# Side chains at the interface of a minibinder and a MafI family immunity protein

The target is a MafI family immunity protein from Streptomyces.

Target sequence: MMTTTTQRILDLAAAAPATRGEDLVLLLGEANELYQQGLKELHRDVALRLDGLATADLMAAAETADMPCDASQDREEVILLLALAEWEMTPAALAYTQMAETAAHRGICLIPEE

Starting minibinder sequence: SEEIKRKIKEFYEIRIEIKKILRKARKTKDRKLFNEGEELFMNLLRGIYREIKKAGGKSKALIKTLIRFNRELQALKVLFNQ

This is the structural model for those sequences.
């Protein structure tokens, strides 16, 4: 199901190759906020789905998803890693990643100037 | 290159310290401390970006590091704001 957030990310990714200078910086800023919102939405669903599982089982799942854990991370952080692993497989998150890589190759900062 | 590898190692060390600040902010529900940690993390990202520019935009290792750290910051912001 395509949400407004994911559709907007895909639209921005489609526009990014032709976008230059300060306009690209603004486009990346919007994409970054939408990426965060999309992760936030998925994380809530994932946390509900994983409620009740032991932390050790969650850490094992994170290792399987190639999201390394360490002993200092708490249950909330491990659930977040699992949500991130799931989010990163979506078309919108993949498009954001490619857009970010392209911007970095062009020497354009992903993070707004102060 | 060995210079780039050294820089990446330094970035990872700084990241660890900033993550400690962000974790403390989350555990204590301290918005001010979280904002301070977030700004430190953003400055770390800007530092990586400057190294990418010095390398002419061609270092895959630096670009992967930037993307990885940016993903991590976004995830930590989500965790704090839930």
């Amino acid at each position: 199901m395509m949400t407004t957030t994911t559709q907007r990310i895909l639209d921005l990714a489609a526009a990014a190759p032709a976008t230059r200078g300060e306009d690209l910086v603004l486009l990346l800023g919007e994409a970054n906020e939408l990426y965060q919102q999309g992760l936030k939405e998925l994380h809530r669903d994932v946390a509900l789905r994983l409620d009740g599982l032991a932390t050790a089982d969650l850490m094992a799942a994170a290792e399987t998803a190639d999201m390394p854990c360490d002993a200092s991370q708490d249950r909330e952080e491990v659930i977040l890693l699992l949500a991130l692993a799931e989010w990163e497989m979506t078309p919108a998150a993949l498009a954001y990643t490619q857009m970010a890589e392209t911007a970095a190759h062009r020497g354009i900062c992903l993070i707004p100037e102060e | 290159s060995e210079e780039i590898k050294r820089k990446i190692k330094e970035f990872y060390e700084i990241r660890i310290e900033i993550k400690k600040i962000l974790r403390k902010a989350r555990k204590t529900k301290d918005r001010k401390l979280f904002n301070e940690g977030e700004e430190l993390f953003m400055n770390l990202l800007r530092g990586i970006y400057r190294e990418i520019k010095k390398a002419g935009g061609k270092s895959k290792a630096l670009i992967k590091t930037l993307i990885r750290f940016n993903r991590e910051l976004q995830a930590l912001k989500v965790l704090f704001n839930q």

All structures and binding effects described here are predicted by computer, and none has been measured in the laboratory.

## The first and third helices

The first variant changes the binder's arginine 23 to alanine, and it ranks lower than the starting design. Arg23, on the first helix, forms a salt bridge with the target's Glu77. Alanine has neither the charge nor the reach for that pairing, which probably accounts for the drop, although the variant cannot be placed reliably on the target. The starting design remains the parent sequence, the best design so far, against which each new mutation is made and judged.

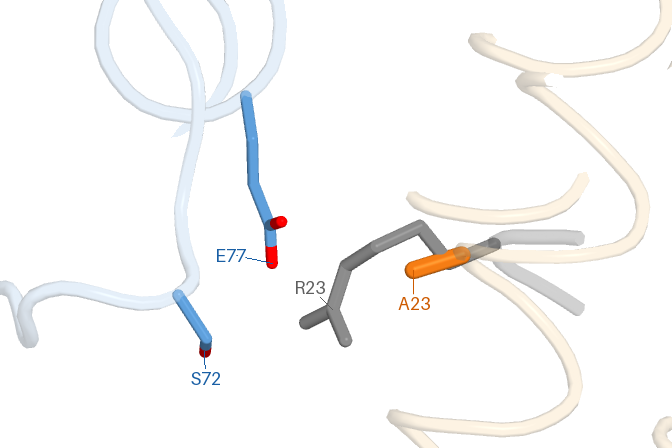
Arginine 23 to alanine, with the old side chain in gray, the new one in orange and the target's Ser72 and Glu77 in blue. The close-ups each come from a single predicted structure, whose polar contacts are dashed; a bond that most other predictions lack is treated as absent in the text.

Changing glutamine 74 to lysine, on the third helix, is predicted to destabilize the complex. The glutamine hydrogen bonds to the target's Asn32 and rests against its Tyr35. An amide can both donate and accept hydrogen bonds, whereas lysine only donates and brings a positive charge. Either difference could matter, but the variant's modelled position is too uncertain to tell.

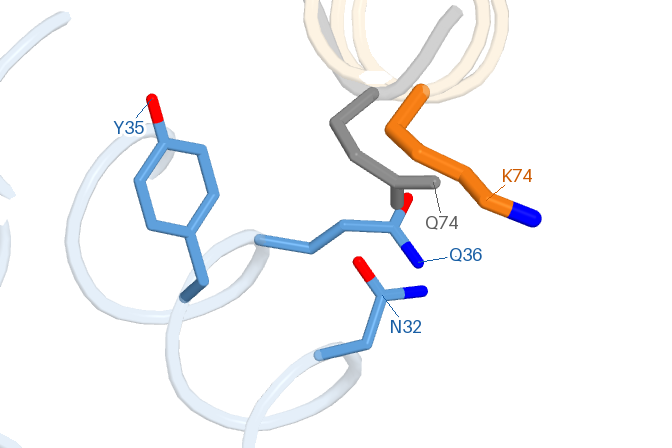
Glutamine 74 to lysine, beside the target's Asn32, Tyr35 and Gln36.

One residue along, the mutation of alanine 75 to valine scores below the parent sequence. The alanine's methyl group sits against the target's Leu80. A larger hydrophobic group can help where there is room for it, but here no dependable arrangement of the two proteins emerges. Valine may crowd a close fit, and its branching near the backbone also suits a helix less well.

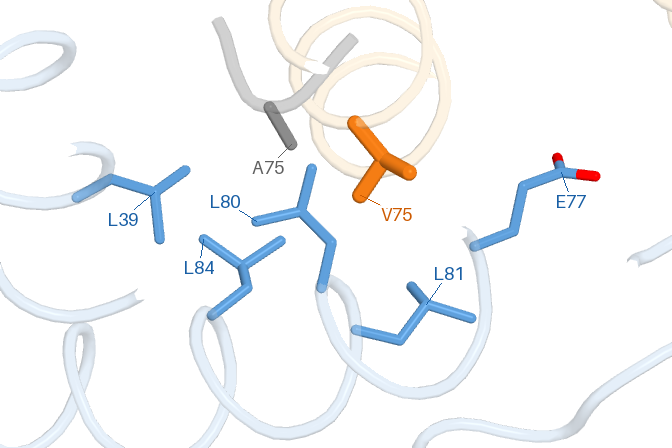
Alanine 75 to valine, among the target's Leu39, Glu77, Leu80, Leu81 and Leu84.

The variant that takes isoleucine 63 to lysine underperforms in silico. Early in the third helix, the isoleucine lies against the target's Glu101, Ala104 and His105. Lysine might seem a natural partner for that glutamate, yet the prediction settles on no clear binding mode. The likely lesson is that compact nonpolar packing can be worth more than a possible charge pair.

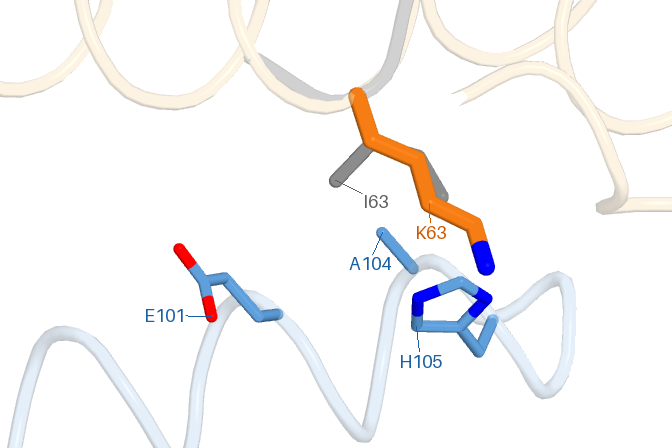
Isoleucine 63 to lysine, with the variant laid onto the earlier design's pose near the target's Glu101, Ala104 and His105.

A turn further on, changing leucine 66 to tyrosine leaves the ranking about level. Leucine touches the target's Leu110, and tyrosine keeps that contact while adding a hydrogen bond to the same residue's backbone. A polar group must give up bonds to water to make such a link, which may be why the addition brings no net gain. The parent sequence keeps its leucine.

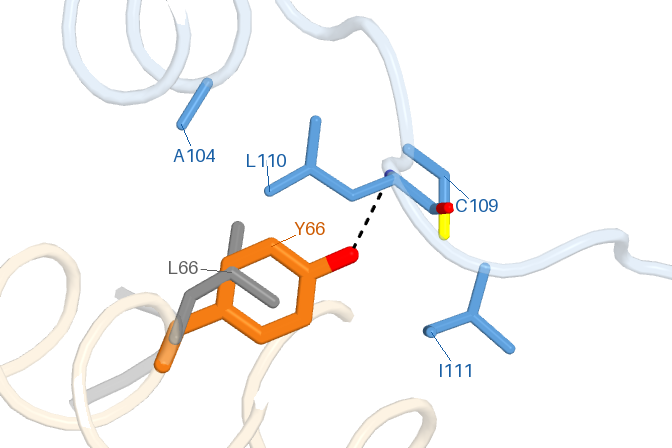
Leucine 66 to tyrosine, next to the target's Ala104, Cys109, Leu110 and Ile111.

## Around the target's Asp74, Glu77 and Gln36

On the binder's first helix, the mutation of lysine 27 to tyrosine ranks higher than the parent sequence. Lysine forms a salt bridge with Asp74 in a target loop, while tyrosine both hydrogen bonds to that aspartate and lies against it. A fairly rigid ring offering both kinds of contact may serve better here than a charge on a flexible chain. Tyr27 is carried forward.

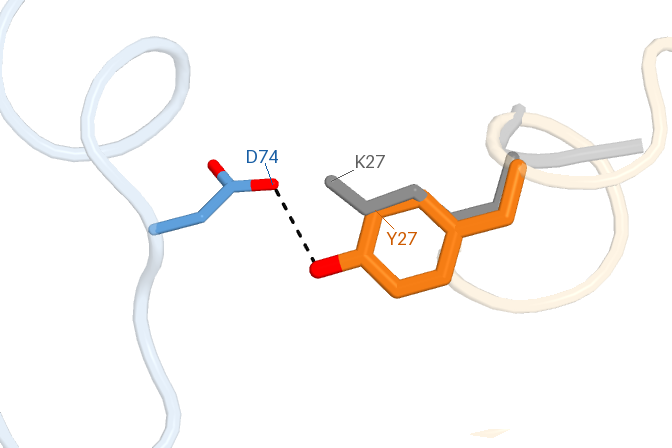
Lysine 27 to tyrosine, with the target's Asp74.

Near the end of the third helix, changing lysine 77 to histidine is expected to hurt. The lysine lies along the target's Gln36, which the shorter histidine only grazes. The binder's neighboring Val78 also loses a contact that it makes with the target's His43 in the parent sequence. Length and flexibility appear useful at this position, and the lysine stays.

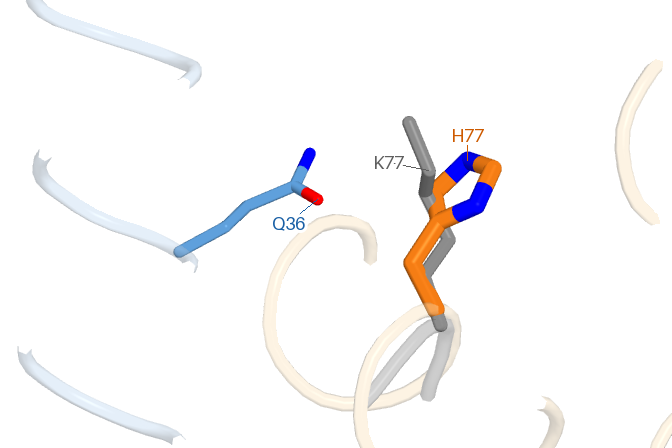
Lysine 77 to histidine, with the target's Gln36.

Mutating arginine 23 to isoleucine gives a variant that scores far below the parent sequence. Isoleucine cannot replace the salt bridge to the target's Glu77, and the binder no longer has a well-defined placement. Since a small and a bulky nonpolar residue both fare poorly here, the position seems to call for arginine's long reach and positive charge.

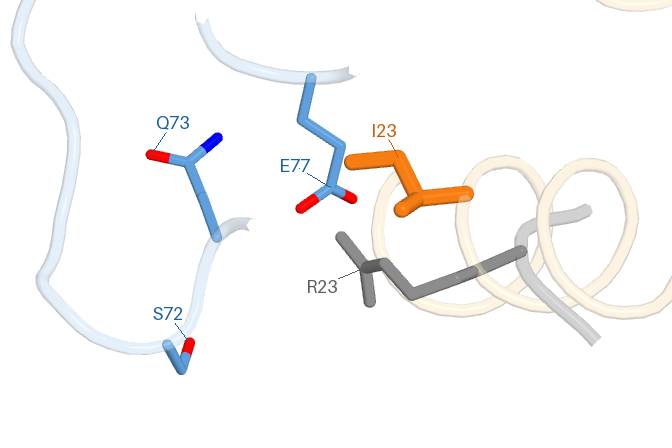
Arginine 23 to isoleucine, near the target's Ser72, Gln73 and Glu77.

At the far end of the third helix, leucine 79 to phenylalanine ranks lower. Leucine nestles among the target's Glu76, Glu77 and Leu80, and the ring retains only Glu76 and Leu80. The binder's Lys77 and Val78 also part from the target's Gln36 and His43, respectively. This suggests that the larger, flatter side chain disturbs how the helix end sits.

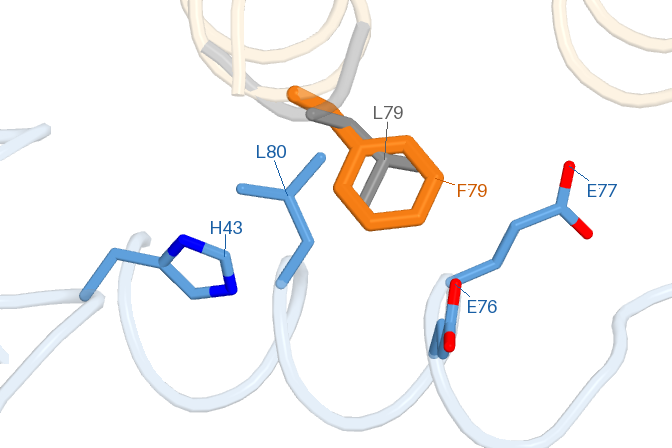
Leucine 79 to phenylalanine, among the target's His43, Glu76, Glu77 and Leu80.

The variant changing glutamine 74 to glutamate outperforms the parent sequence in silico by a wide margin. Glutamine leans on the target's Tyr35, whereas glutamate meets its Gln36, and the binder as a whole shifts. On the first helix, Tyr12 and Ile16 gain packing against the target's Pro68 and Asp70, and Lys19 gains a hydrogen bond to the target's Gln73. On the second, Met42 and Leu45 leave the target's Ile111, and Arg46 loses its hydrogen bond to the target's backbone at Pro112.

The glutamate forms no salt bridge with the target, and its own contact does not explain so large a gain. The benefit may come from the new seating of the binder. Glu74 joins Tyr27 in the parent sequence.

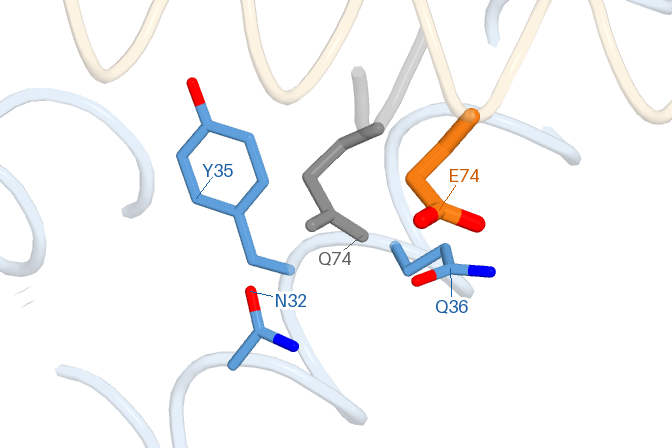
Glutamine 74 to glutamate, beside the target's Asn32, Tyr35 and Gln36.

## Contacts with the target's Asp70 and Tyr96

Changing the binder's isoleucine 16 to alanine is predicted to destabilize the complex. From the first helix, isoleucine presses against the target's Asp70, which alanine scarcely reaches. Elsewhere, contact with the target's Leu84 passes from the binder's Arg71 to its Glu72. The result suggests that packing against this loop is useful, even though the partner is a charged residue.

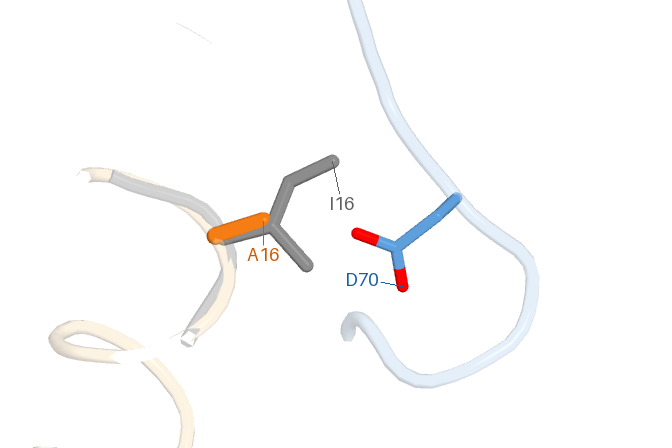
Isoleucine 16 to alanine, with the target's Asp70.

With the mutation of isoleucine 67 to asparagine, on the third helix, the design ranks far lower. Isoleucine fits against the target's Tyr96 and Thr97, while asparagine finds no lasting partner. The binder moves, and its Tyr12, Ile16 and Lys19 lose their contacts with the target's Pro68, Asp70 and Gln73. The binder's Arg15 now pairs with Asp70, and both Arg15 and Lys19 hydrogen bond to the target's Ser72. These polar links apparently cannot make up for a lost hydrophobic anchor, so Ile67 stays.

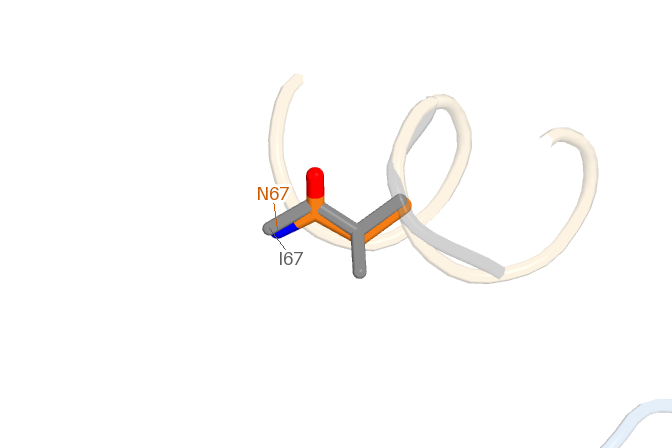
Isoleucine 67 to asparagine, with the old binder laid onto the new pose and no target residue close enough to be drawn.

## The target's C-terminal tail and its surface near Tyr35

On the binder's second helix, changing arginine 46 to glutamate is expected to hurt greatly. In the parent sequence the arginine only brushes the target's Ile111 and Glu114, so direct contacts say little about why the variant lacks a trustworthy bound structure. Charge acts over longer distances, however. The target ends in Glu113 and Glu114, and a negative side chain nearby is plausibly repelled.

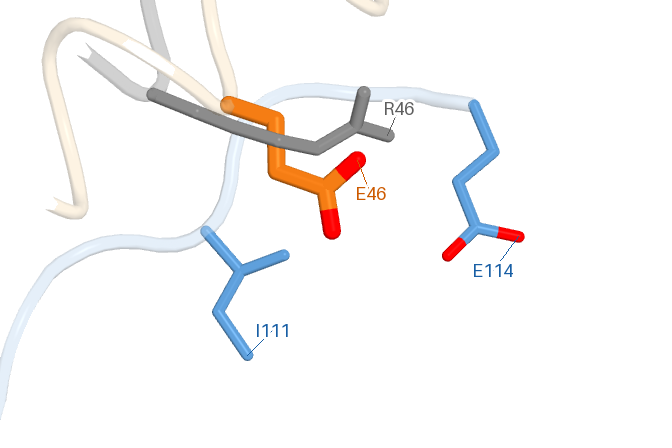
Arginine 46 to glutamate, near the target's Ile111 and Glu114.

A turn along the same helix, tyrosine 49 to leucine scores far below the parent sequence. The tyrosine hydrogen bonds to the target's backbone at Ile108 and Cys109 and spreads across its Cys109, Leu110 and Ile111. Leucine's side chain cannot form those bonds, and the prediction leaves the variant's position unresolved. In this parent sequence, the tyrosine seems to help hold the target's tail.

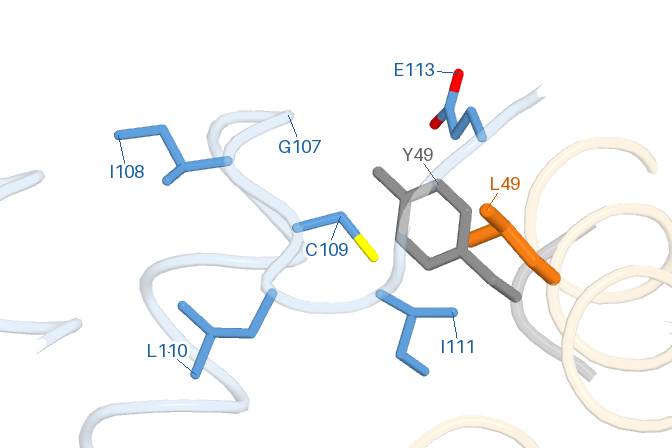
Tyrosine 49 to leucine, alongside the target's Gly107 through Ile111 and Glu113.

The mutation of arginine 71 to glycine, in the middle of the third helix, is predicted to stabilize the complex. Arginine hydrogen bonds to the target's Asn32 and contacts its Tyr35, Leu39 and Leu84, while glycine merely skims its Gln36 and Leu39. The binder's Val78 gains contact with the target's Lys40, and the binder's Tyr49 comes away from the target's Leu110 and Ile111.

These contacts do not readily explain the gain, especially as glycine usually weakens a helix. One possibility is that removing a bulky charged group from a largely nonpolar patch lets the helix settle more comfortably. Gly71 is carried forward.

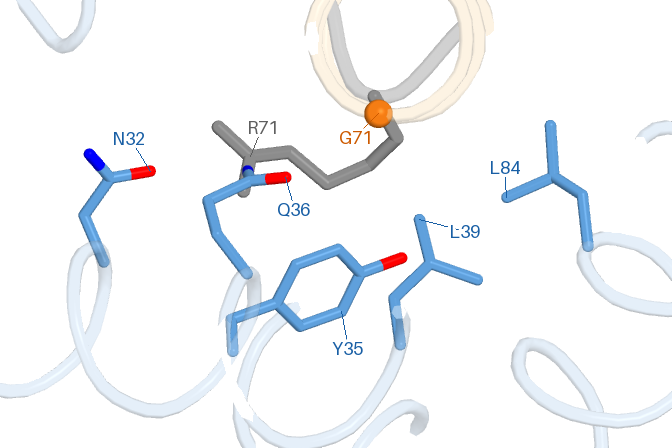
Arginine 71 to glycine, facing the target's Asn32, Tyr35, Gln36, Leu39 and Leu84.

Changing tyrosine 49 to alanine gives a variant that ranks about the same as the parent sequence. By now the tyrosine rests only on the target's Cys109, and alanine has just glancing contact with the tail. Meanwhile the binder's Arg50 gains packing against the target's Glu113, and the binder's Asn70 a hydrogen bond to the target's Asn32.

Leucine was tested when the tyrosine was more heavily engaged, so the contrast probably reflects a different parent sequence, perhaps helped by these new contacts. It does not show that alanine suits the site better than leucine. Tyr49 is retained.

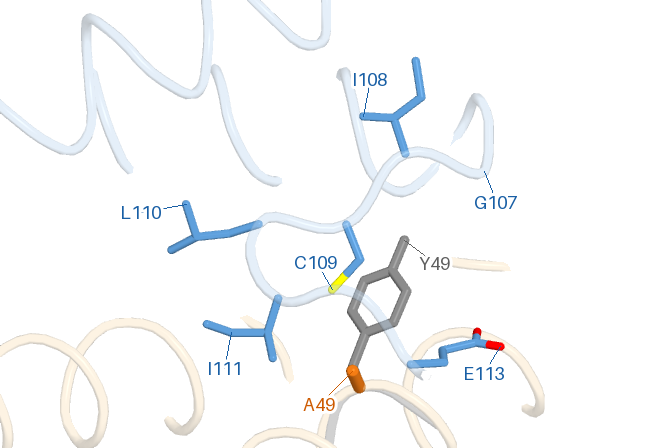
Tyrosine 49 to alanine, alongside the target's Gly107 through Ile111 and Glu113.

## The whole interface

The best design of the series combines lysine 27 to tyrosine, glutamine 74 to glutamate and arginine 71 to glycine. It ranks far higher than the starting design, and its interface is predicted with confidence.

Final sequence: SEEIKRKIKEFYEIRIEIKKILRKARYTKDRKLFNEGEELFMNLLRGIYREIKKAGGKSKALIKTLIRFNGELEALKVLFNQ

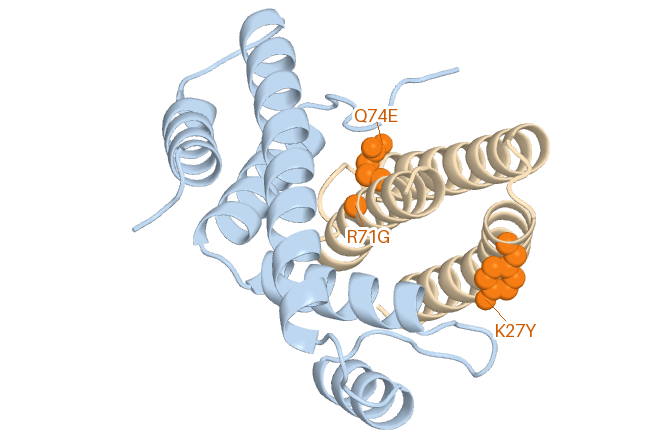
The final complex, with the target in pale blue, the binder in pale orange and the side chains that differ from the start as orange spheres.

The predictions favor a first helix that meets the target's acidic Asp74 and Glu77 with a long, positive side chain at position 23 and a tyrosine at 27. The binder's Arg26 pairs with both acids, though no variant tests it, and its Ile16 supplies the bulk to reach the target's Asp70.

Along the third helix, they favor hydrophobic isoleucines at 63 and 67, a small alanine at 75, a long lysine at 77 and leucine at 79, while 66 accepts leucine or tyrosine. Glutamate is the preferred residue of those tried at 74, and with it in place, glycine ranks above arginine at 71. On the second helix, arginine at 46 suits the target's acidic tail, and the need for tyrosine at 49 appears to depend on how the rest of the binder sits.

The changes predicted to be worth avoiding are nonpolar residues at binder position 23, a negative charge at 46, lysine at 74, polar or charged replacements at 63 and 67, shorter side chains at 16 and 77, and extra bulk at 75 and 79.